Nanobody variants against a bacterial thioredoxin

Target, thioredoxin from Gammaproteobacteria: MTNQVIKLNDQNFESLNKKDAKLVVRLWAEWCAPCQMMSPIYEQVADNLADENIIMGELNIDDFPSVAAKLAVRSIPTVVVFKNGKEINRSVGMMPAPELQALILKD

Starting nanobody (VHH): QVQLVETGGGLVQPGGSLRLSCTASGFTDDDYNDYWVRQAPGKGLEWLSEIIADTGATSYADSVKGRFTISRDNAKNTLYLQMNSLQPDDTAVYFCAKFTSEGIIEKRQPNYWGQGTQVTVSS

In silico complex, binder last:
């Protein structure tokens, strides 16, 4: 069925970050094994949080390296959480669903 | 040459236990974490457990937490997965893997996988 995870690009990253919702961005690439292992975890958390005012997105850093550079991302997977256009949290590396969900819900 | 070799799979009855072993050779890099991953028939890969190389910290997927225990014997260069309370849904090919918890964008370090060992839980 329809994936709850939005595919981000350099344009919709900016527009979605202006909305009155948390924006969660997972940065990944095809060559990254921990990114691949994290994909189903990220999708599960997106499903768990579908009723929240939270936008779950992912961005391929090979397709959009300028966004990765803007966020000072040197390694992947990296999850960055924005609220009101400001970064409020980030984590680097693969993590299990409860840890990821806690990262996203933290204020 | 880096090699990962799994052993210890087999047929076990529901409620039974198995211990899987994964012997690594050729490794000189201490940044790689240890992983157990499985693939059930017709399904995708499922991450099960991790040991962080740096800290020795362990973590588990909810599906196996409390039943499976990951451990490592550095003197033998061997990773273990102790599996208890096995059920038919645990039937899968089990792989050990070594990869970093993060891929450094400018380095693109390789990932390493064993060939897998079959675990079958059936009456």
């Amino acid at each position: 069925m329809t994936n709850q995870v939005i595919k981000l690009n350099d344009q919709n990253f900016e527009s979605l970050n202006k909305k009155d919702a948390k924006l969660v961005v997972r940065l990944w690439a095809e060559w990254c094994a921990p990114c691949q292992m994290m994909s189903p975890i990220y999708e599960q958390v997106a499903d768990n949080l579908a009723d929240e005012n939270i936008i779950m997105g992912e961005l391929n850093i090979d397709d959009f390296p300028s966004v990765a550079a803007k966020l000072a991302v040197r390694s992947i997977p990296t999850v960055v959480v924005f609220k009101n256009g400001k970064e409020i949290n980030r984590s680097v590396g693969m993590m299990p669903a409860p840890e990821l969900q806690a990262l996203i819900l933290k204020d | 040459q880096v090699q990962l070799v799994e052993t210890g799979g087999g047929l076990v009855q529901p409620g039974g236990s198995l211990r899987l072993s994964c012997t690594a050779s050729g490794f000189t890099d201490d940044d790689y974490n240890d992983y157990w991953v499985r693939q059930a028939p017709g399904k995708g890969l499922e991450w099960l457990s991790e040991i962080i190389a740096d800290t020795g910290a362990t973590s588990y997927a909810d599906s196996v937490k409390g039943r499976f225990t990951i451990s490592r014997d550095n003197a033998k260069n061997t990773l273990y997965l102790q599996m208890n309370s096995l059920q038919p849904d645990d039937t899968a090919v089990y792989f050990c893997a070594k990869f970093t918890s993060e891929g450094i964008i400018e380095k693109r370090q390789p990932n390493y996988w064993g060939q897998g060992t079959q675990v079958t839980v059936s009456s």

The site on the target includes A33, P34, M37, I41 and P98 in helices, V92 in a strand, and the loop residues W31, C32, I61, D62, V73 to P77, G93, M94 and P96. Much of this surface is nonpolar, with charges at D62 and R74.

Nothing here is measured: all structures and outcomes are computed. Numbering runs sequentially along each chain and follows no antibody scheme. Every mutation is in the binder, and each round builds on the best design so far.

1. What does F99Y+S101R+E102D do in the binder's CDR3 loop? Prediction: Binding is weaker than for the starting design. The mutations add a hydroxyl, introduce a long positive side chain and shorten an acidic one. Neither design can be placed reliably on the target, so contacts cannot explain the loss.

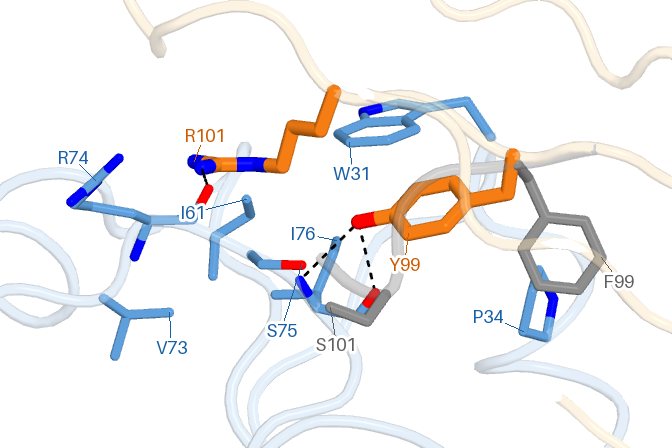
F99Y and S101R near target W31, P34 and V73 to I76, with the old binder overlaid on the new pose, old side chains gray, new ones orange and target residues blue. Here and below, any dashes link polar atoms that lie close in one sampled model; the description keeps to bonds found in a majority of the models.

2. How does S101G fare by itself? Prediction: Binding is about the same. Glycine removes a small polar side chain from CDR3 and allows the backbone more freedom, but the binder's position is uncertain with either residue. The starting design is kept.

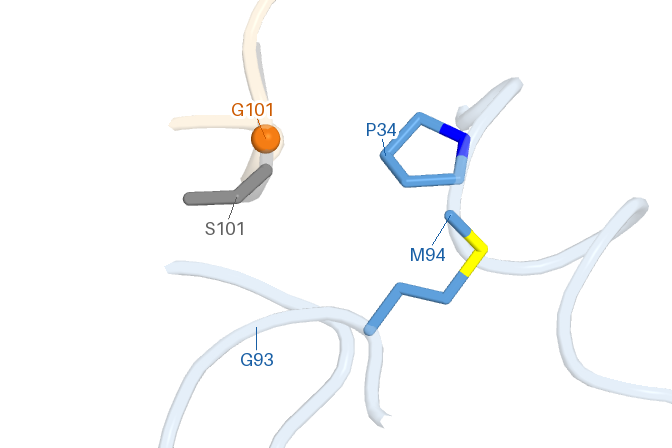
S101G with target P34, G93 and M94.

3. What follows from F99S+E102Y+G103K, all in CDR3? Prediction: The variant binds more weakly and is dropped. It gives up an aromatic ring at 99, trades an acid for a ring at 102 and replaces glycine with a long positive side chain. With no dependable placement before or after, the cause stays open.

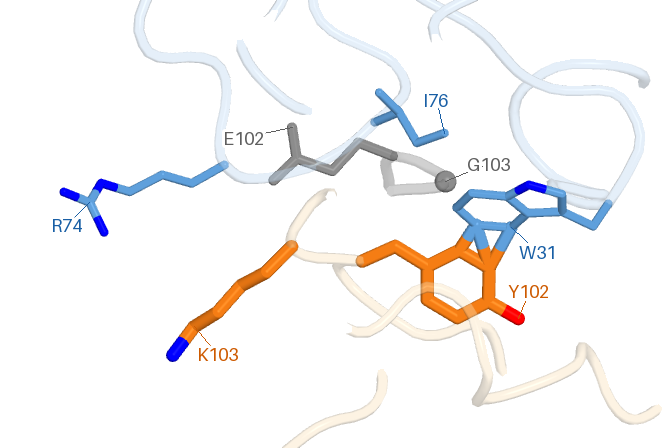
E102Y and G103K near target W31, R74 and I76, with the old binder overlaid on the new pose.

4. Does N111Y, near the end of CDR3, change anything? Prediction: It weakens binding, so N111 stays. A compact amide becomes a bulky aromatic side chain. Size may be the problem, though neither design settles on the target clearly enough to show it.

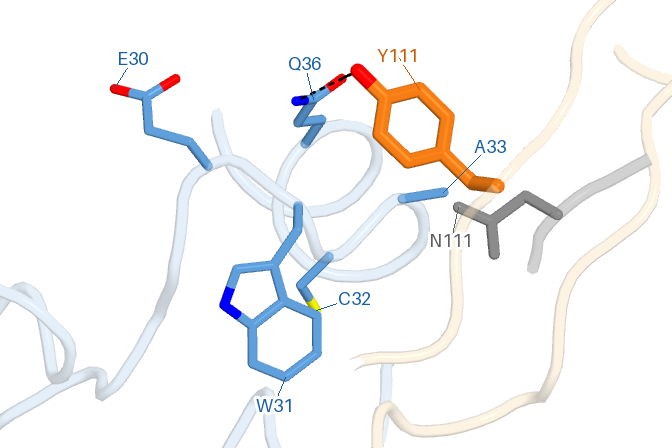
N111Y beside target E30 to A33 and Q36.

5. What happens with Y35I+G103F+R108M, which spans CDR1 and CDR3? Prediction: Weaker binding results, and the set is discarded. All three positions become more hydrophobic, and 108 loses its positive charge. The binding geometry remains unresolved, so no single mutation can be blamed.

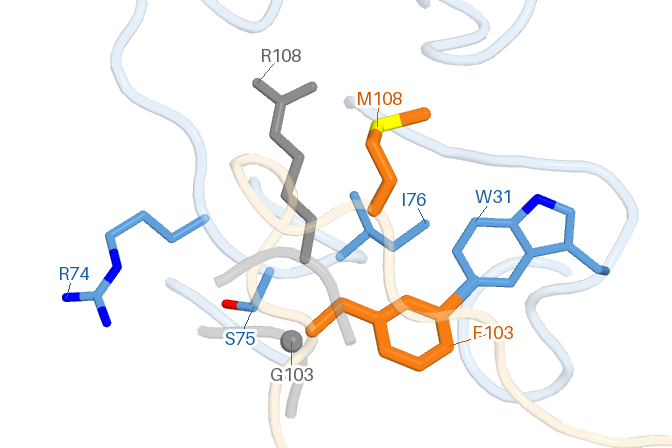
G103F and R108M near target W31 and R74 to I76, with the old binder superposed on the new pose.

6. What is the effect of F99I? Prediction: Binding weakens. Isoleucine keeps this CDR3 position nonpolar but replaces a flat ring with a branched chain. Shape may therefore matter as well as hydrophobicity, although there are no trustworthy contacts to compare. F99 is retained.

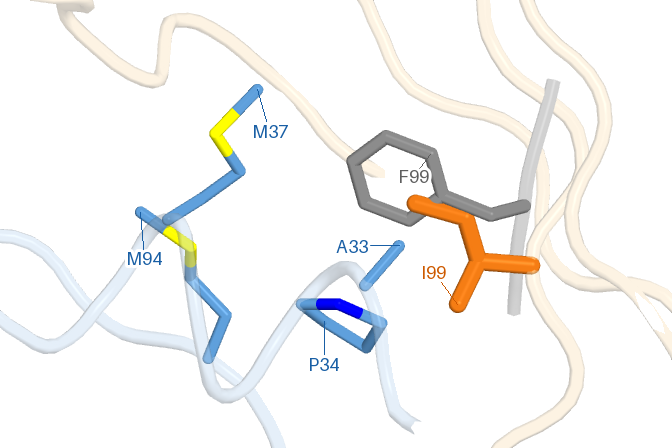
F99I with target A33, P34, M37 and M94.

7. How does G103D+R108N+N111F compare? Prediction: It binds more weakly than the starting design, which is kept. CDR3 becomes more negative, gaining an acid and losing an arginine, and takes on a ring at 111. Both placements are uncertain, and the effects of charge and bulk cannot be separated.

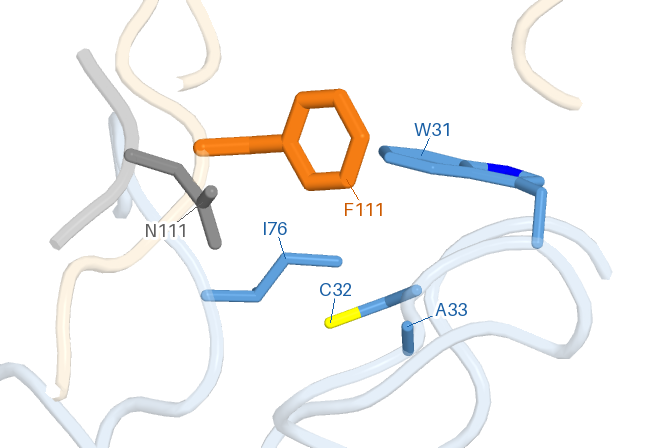
N111F near target W31, C32, A33 and I76, with the old binder overlaid on the new pose.

8. What does Y35L do in CDR1? Prediction: Leucine gives weaker binding, and Y35 stays. The mutation removes both the aromatic ring and its hydroxyl. Either could matter, but the complex is too poorly defined to say which.

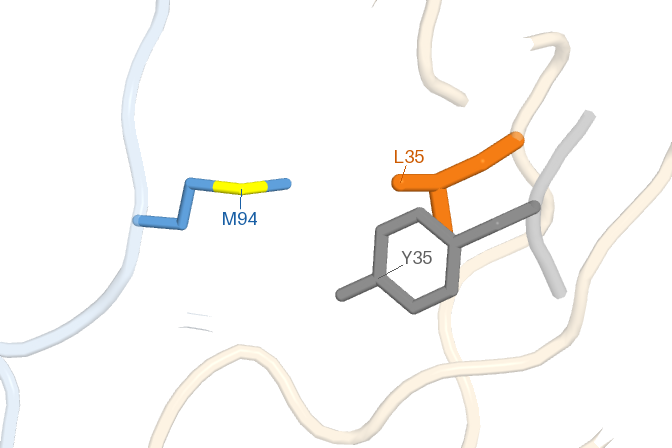
Y35L beside target M94.

9. What comes of I104V in CDR3? Prediction: Binding is essentially unchanged. Valine is one carbon smaller than isoleucine and branches in the same way, so the chemical difference is small. The binder's position remains in doubt, and the mutation is not carried forward.

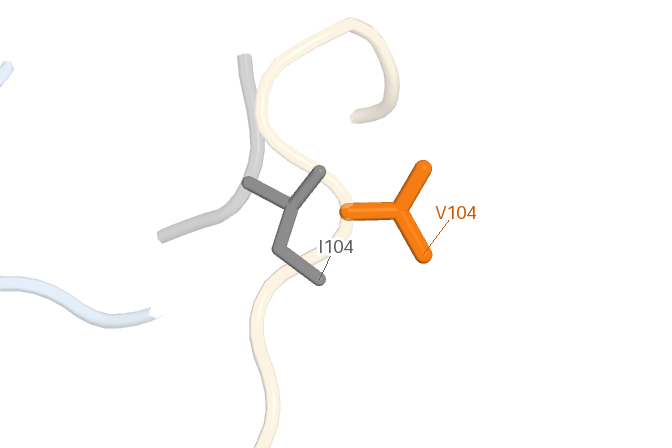
I104V, with the old binder overlaid on the new pose and no target residue near enough to draw.

10. How does the design respond to R108F? Prediction: Its binding is weaker, and the mutation is set aside. A flexible, positive CDR3 side chain becomes a rigid nonpolar ring that cannot form a salt bridge. Neither version has a reliable interface from which to read the cause.

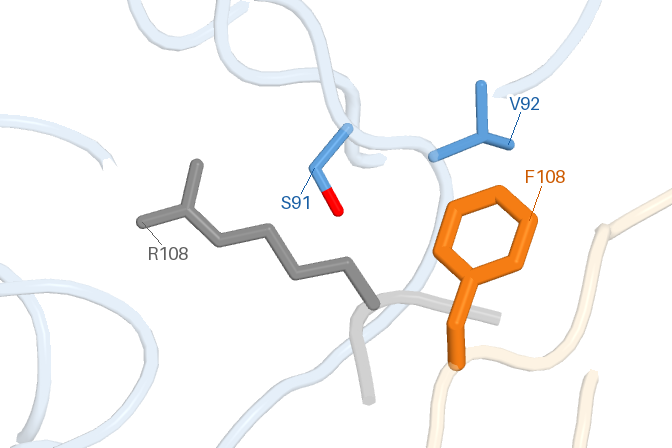
R108F near target S91 and V92, with the old binder superposed on the new pose.

11. What about R108T at the same position? Prediction: Binding is again weaker, with the placement still unsettled. Since both a large nonpolar residue and a small polar one fall short, arginine's charge or reach may be useful here. The starting design remains the best design so far.

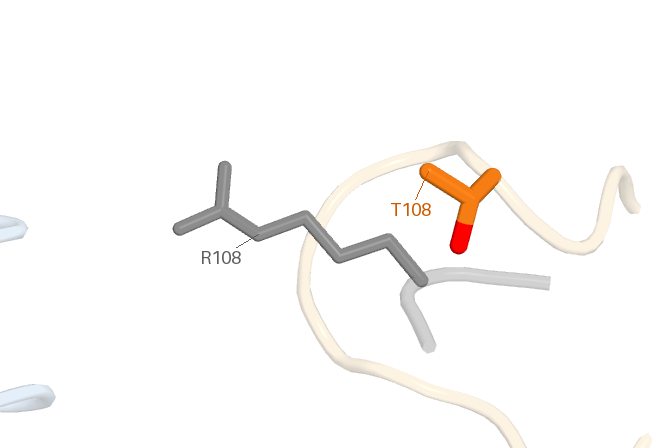
R108T, with the old binder overlaid on the new pose and no target residue within drawing distance.

12. What does N111S do? Prediction: Binding is much stronger, and this becomes the best design so far. The binder now takes a well-defined position, in which its S111 only grazes target A33. So light a contact hardly explains the gain. A plausible inference is that the smaller side chain lets CDR3 fold or approach in a way that asparagine hinders, which also fits the result for bulky tyrosine in round 4.

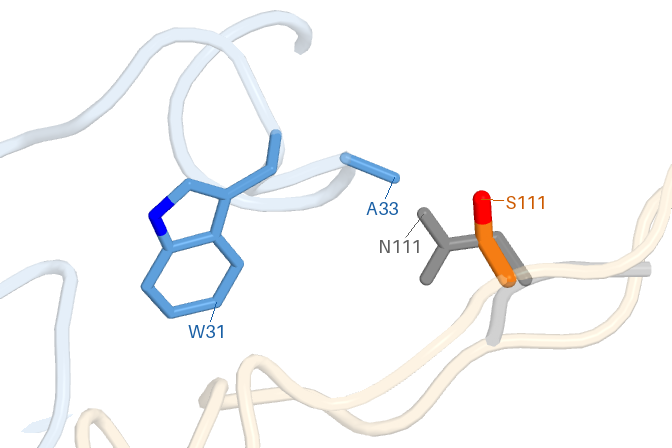
N111S with target W31 and A33.

13. With S111 in place, what is the effect of F99I? Prediction: Binding becomes much weaker, so F99 is kept. Its ring rests against target A33, P34 and M37, whereas the isoleucine variant has no reliable placement. These nonpolar helix residues probably suit a broad aromatic face better than a short branched chain, in line with round 6.

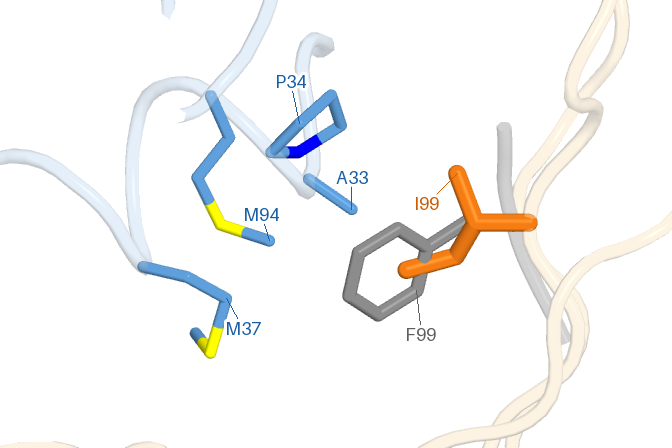
F99I near target A33, P34, M37 and M94, with the variant overlaid on the earlier design's pose.

14. How does Y35F+I104L+S111G fare? Prediction: This variant binds far more weakly and is dropped. Beforehand, binder Y35 lies against target M94, I104 brushes target W31, R74 and S75, and S111 just reaches target A33. Afterward the binder's position is uncertain. Each change is modest, but any could contribute: the lost tyrosine hydroxyl, the altered branching at 104 or the added flexibility at 111.

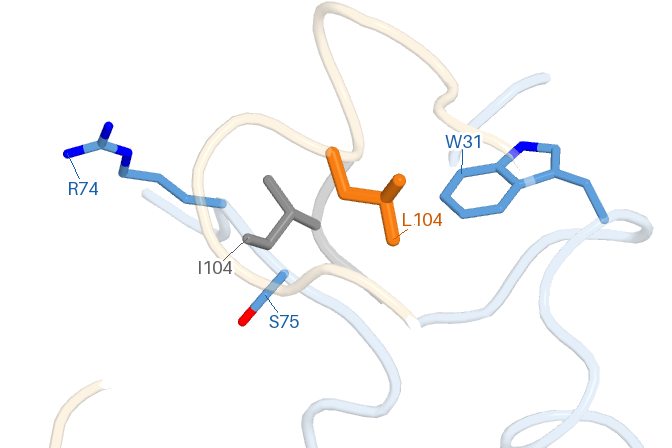
I104L with target W31, R74 and S75.

15. What happens with G103I in the middle of CDR3? Prediction: Much stronger binding makes this the best design so far, now carrying G103I+N111S. Glycine offers a backbone hydrogen bond to the backbone of target I76. Isoleucine keeps that bond and also nestles against target W31, C32 and P34. Covering this nonpolar patch probably outweighs the accompanying loss of a hydrogen bond between binder E102 and target S75.

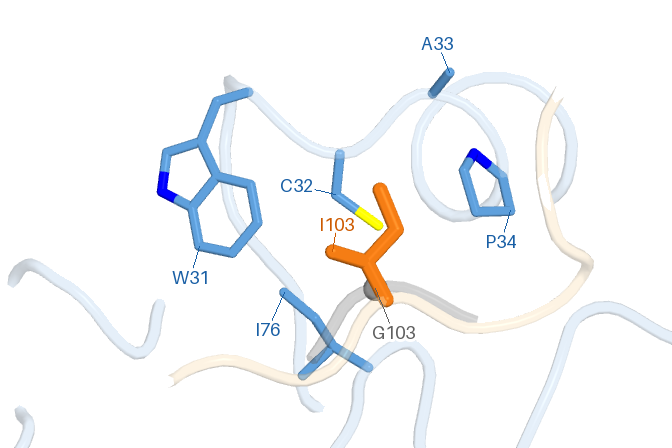
G103I with target W31 to P34 and I76.

16. What does F99W do to this design? Prediction: It makes binding much weaker and is not kept. The larger ring meets target W31, C32 and P34 instead of A33, P34 and M37, and the binder shifts. Binder Y35 moves from target M94 to P34, and framework W47 gains contact with target I41 and M95. Binder S101 loses its backbone hydrogen bond to target M94, and E102 leaves target S75. In this version of the loop, tryptophan seems to fit only by displacing other contacts.

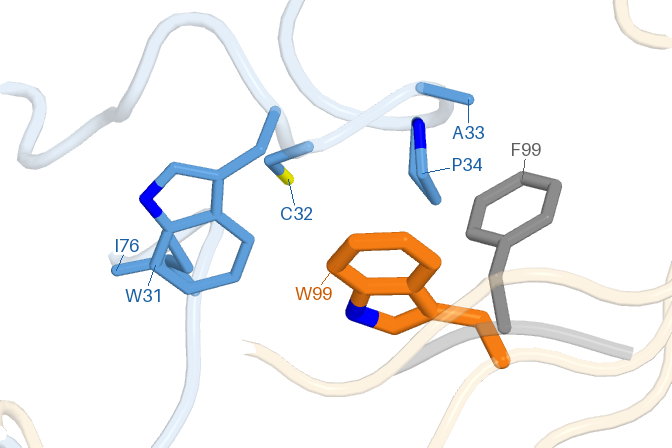
F99W near target W31 to P34 and I76, with the old binder overlaid on the new pose.

17. What follows from Y35R+F99S+I105L? Prediction: Binding is far weaker, and none of the three is kept. Before the change, binder Y35 contacts target M94, and F99 covers target A33, P34 and M37. In CDR3, I105 sits against target I61 and V73 to I76, with a hydrogen bond between its backbone and that of R74. The variant cannot be placed with confidence. Disturbing three largely nonpolar contacts at once is a likely cause, but their shares are unknown.

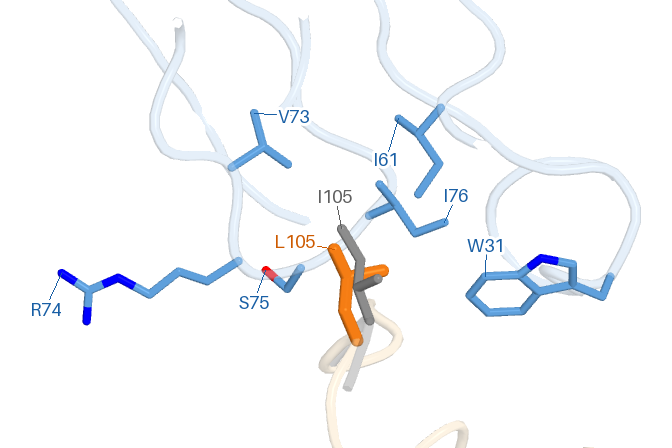
I105L with target W31, I61 and V73 to I76.

18. How does F99W+E102G+I104D compare? Prediction: Binding is stronger, and all three mutations are kept. This time W99 lies on target A33, P34 and M37, as phenylalanine does. Where binder E102 presses against target S75 and V92, glycine only skims them and I76. Binder D104 lightly touches target R74 and S75, like isoleucine, and also W31. The gain comes despite losing the backbone hydrogen bond from binder S101 to target M94 and the contact of binder I105 with target S75. Glycine may let the loop accommodate tryptophan, and aspartate may suit the nearby positive R74, but neither mutation is tested alone.

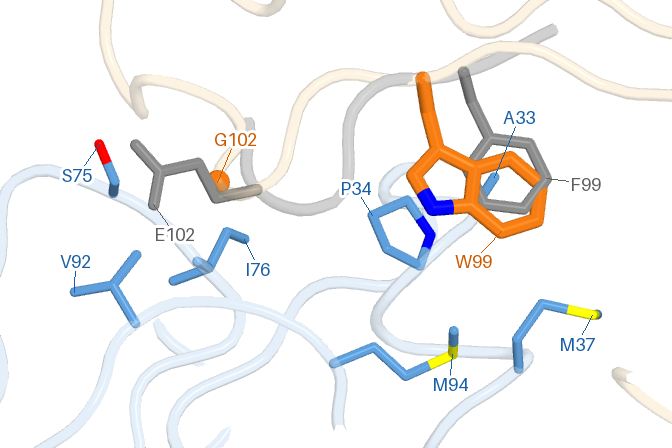
F99W and E102G with target A33, P34, M37, S75, I76, V92 and M94.

The best design overall is the one from round 18. It carries F99W+E102G+G103I+I104D+N111S, its predicted binding is much stronger than that of the starting design, and its interface is modelled with confidence.

Final sequence: QVQLVETGGGLVQPGGSLRLSCTASGFTDDDYNDYWVRQAPGKGLEWLSEIIADTGATSYADSVKGRFTISRDNAKNTLYLQMNSLQPDDTAVYFCAKWTSGIDIEKRQPSYWGQGTQVTVSS

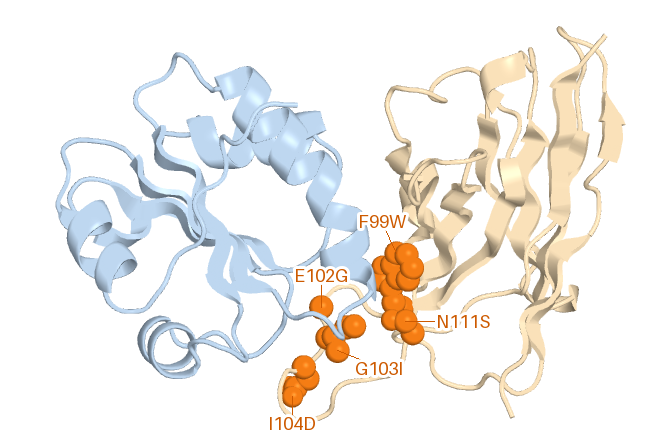
The whole final complex, with the target pale blue, the binder pale orange and side chains that differ from the start as orange spheres.

What does this target want from a binder? The predictions favor a CDR3 that combines nonpolar side chains with backbone hydrogen bonds. Binder position 99 needs an aromatic ring over target A33, P34 and M37. Isoleucine at 103 covers target W31, C32 and P34, while isoleucine at 105 meets target I61, V73, R74 and I76. The backbones of these two isoleucines pair with those of target I76 and R74, respectively. At binder position 111, a small serine is favored over asparagine or tyrosine.

Around this core, the predictions favor keeping binder Y35 against target M94, and binder R108, which lies along target W31 and forms a salt bridge with D62. The framework adds further nonpolar contacts, untested by mutation: binder V37, L45 and W113 gather around target M37, and W47 rests on target M94 and P96.

The predictions argue against isoleucine at binder position 99, leucine at 35, a bulky ring at 111 and giving up the arginine at 108. Positions 102 and 104, which touch the target only lightly in the final design, appear more tolerant. Tryptophan at 99 is disfavored alone but is part of a favored set with E102G+I104D, so a larger ring is best judged together with the loop around it.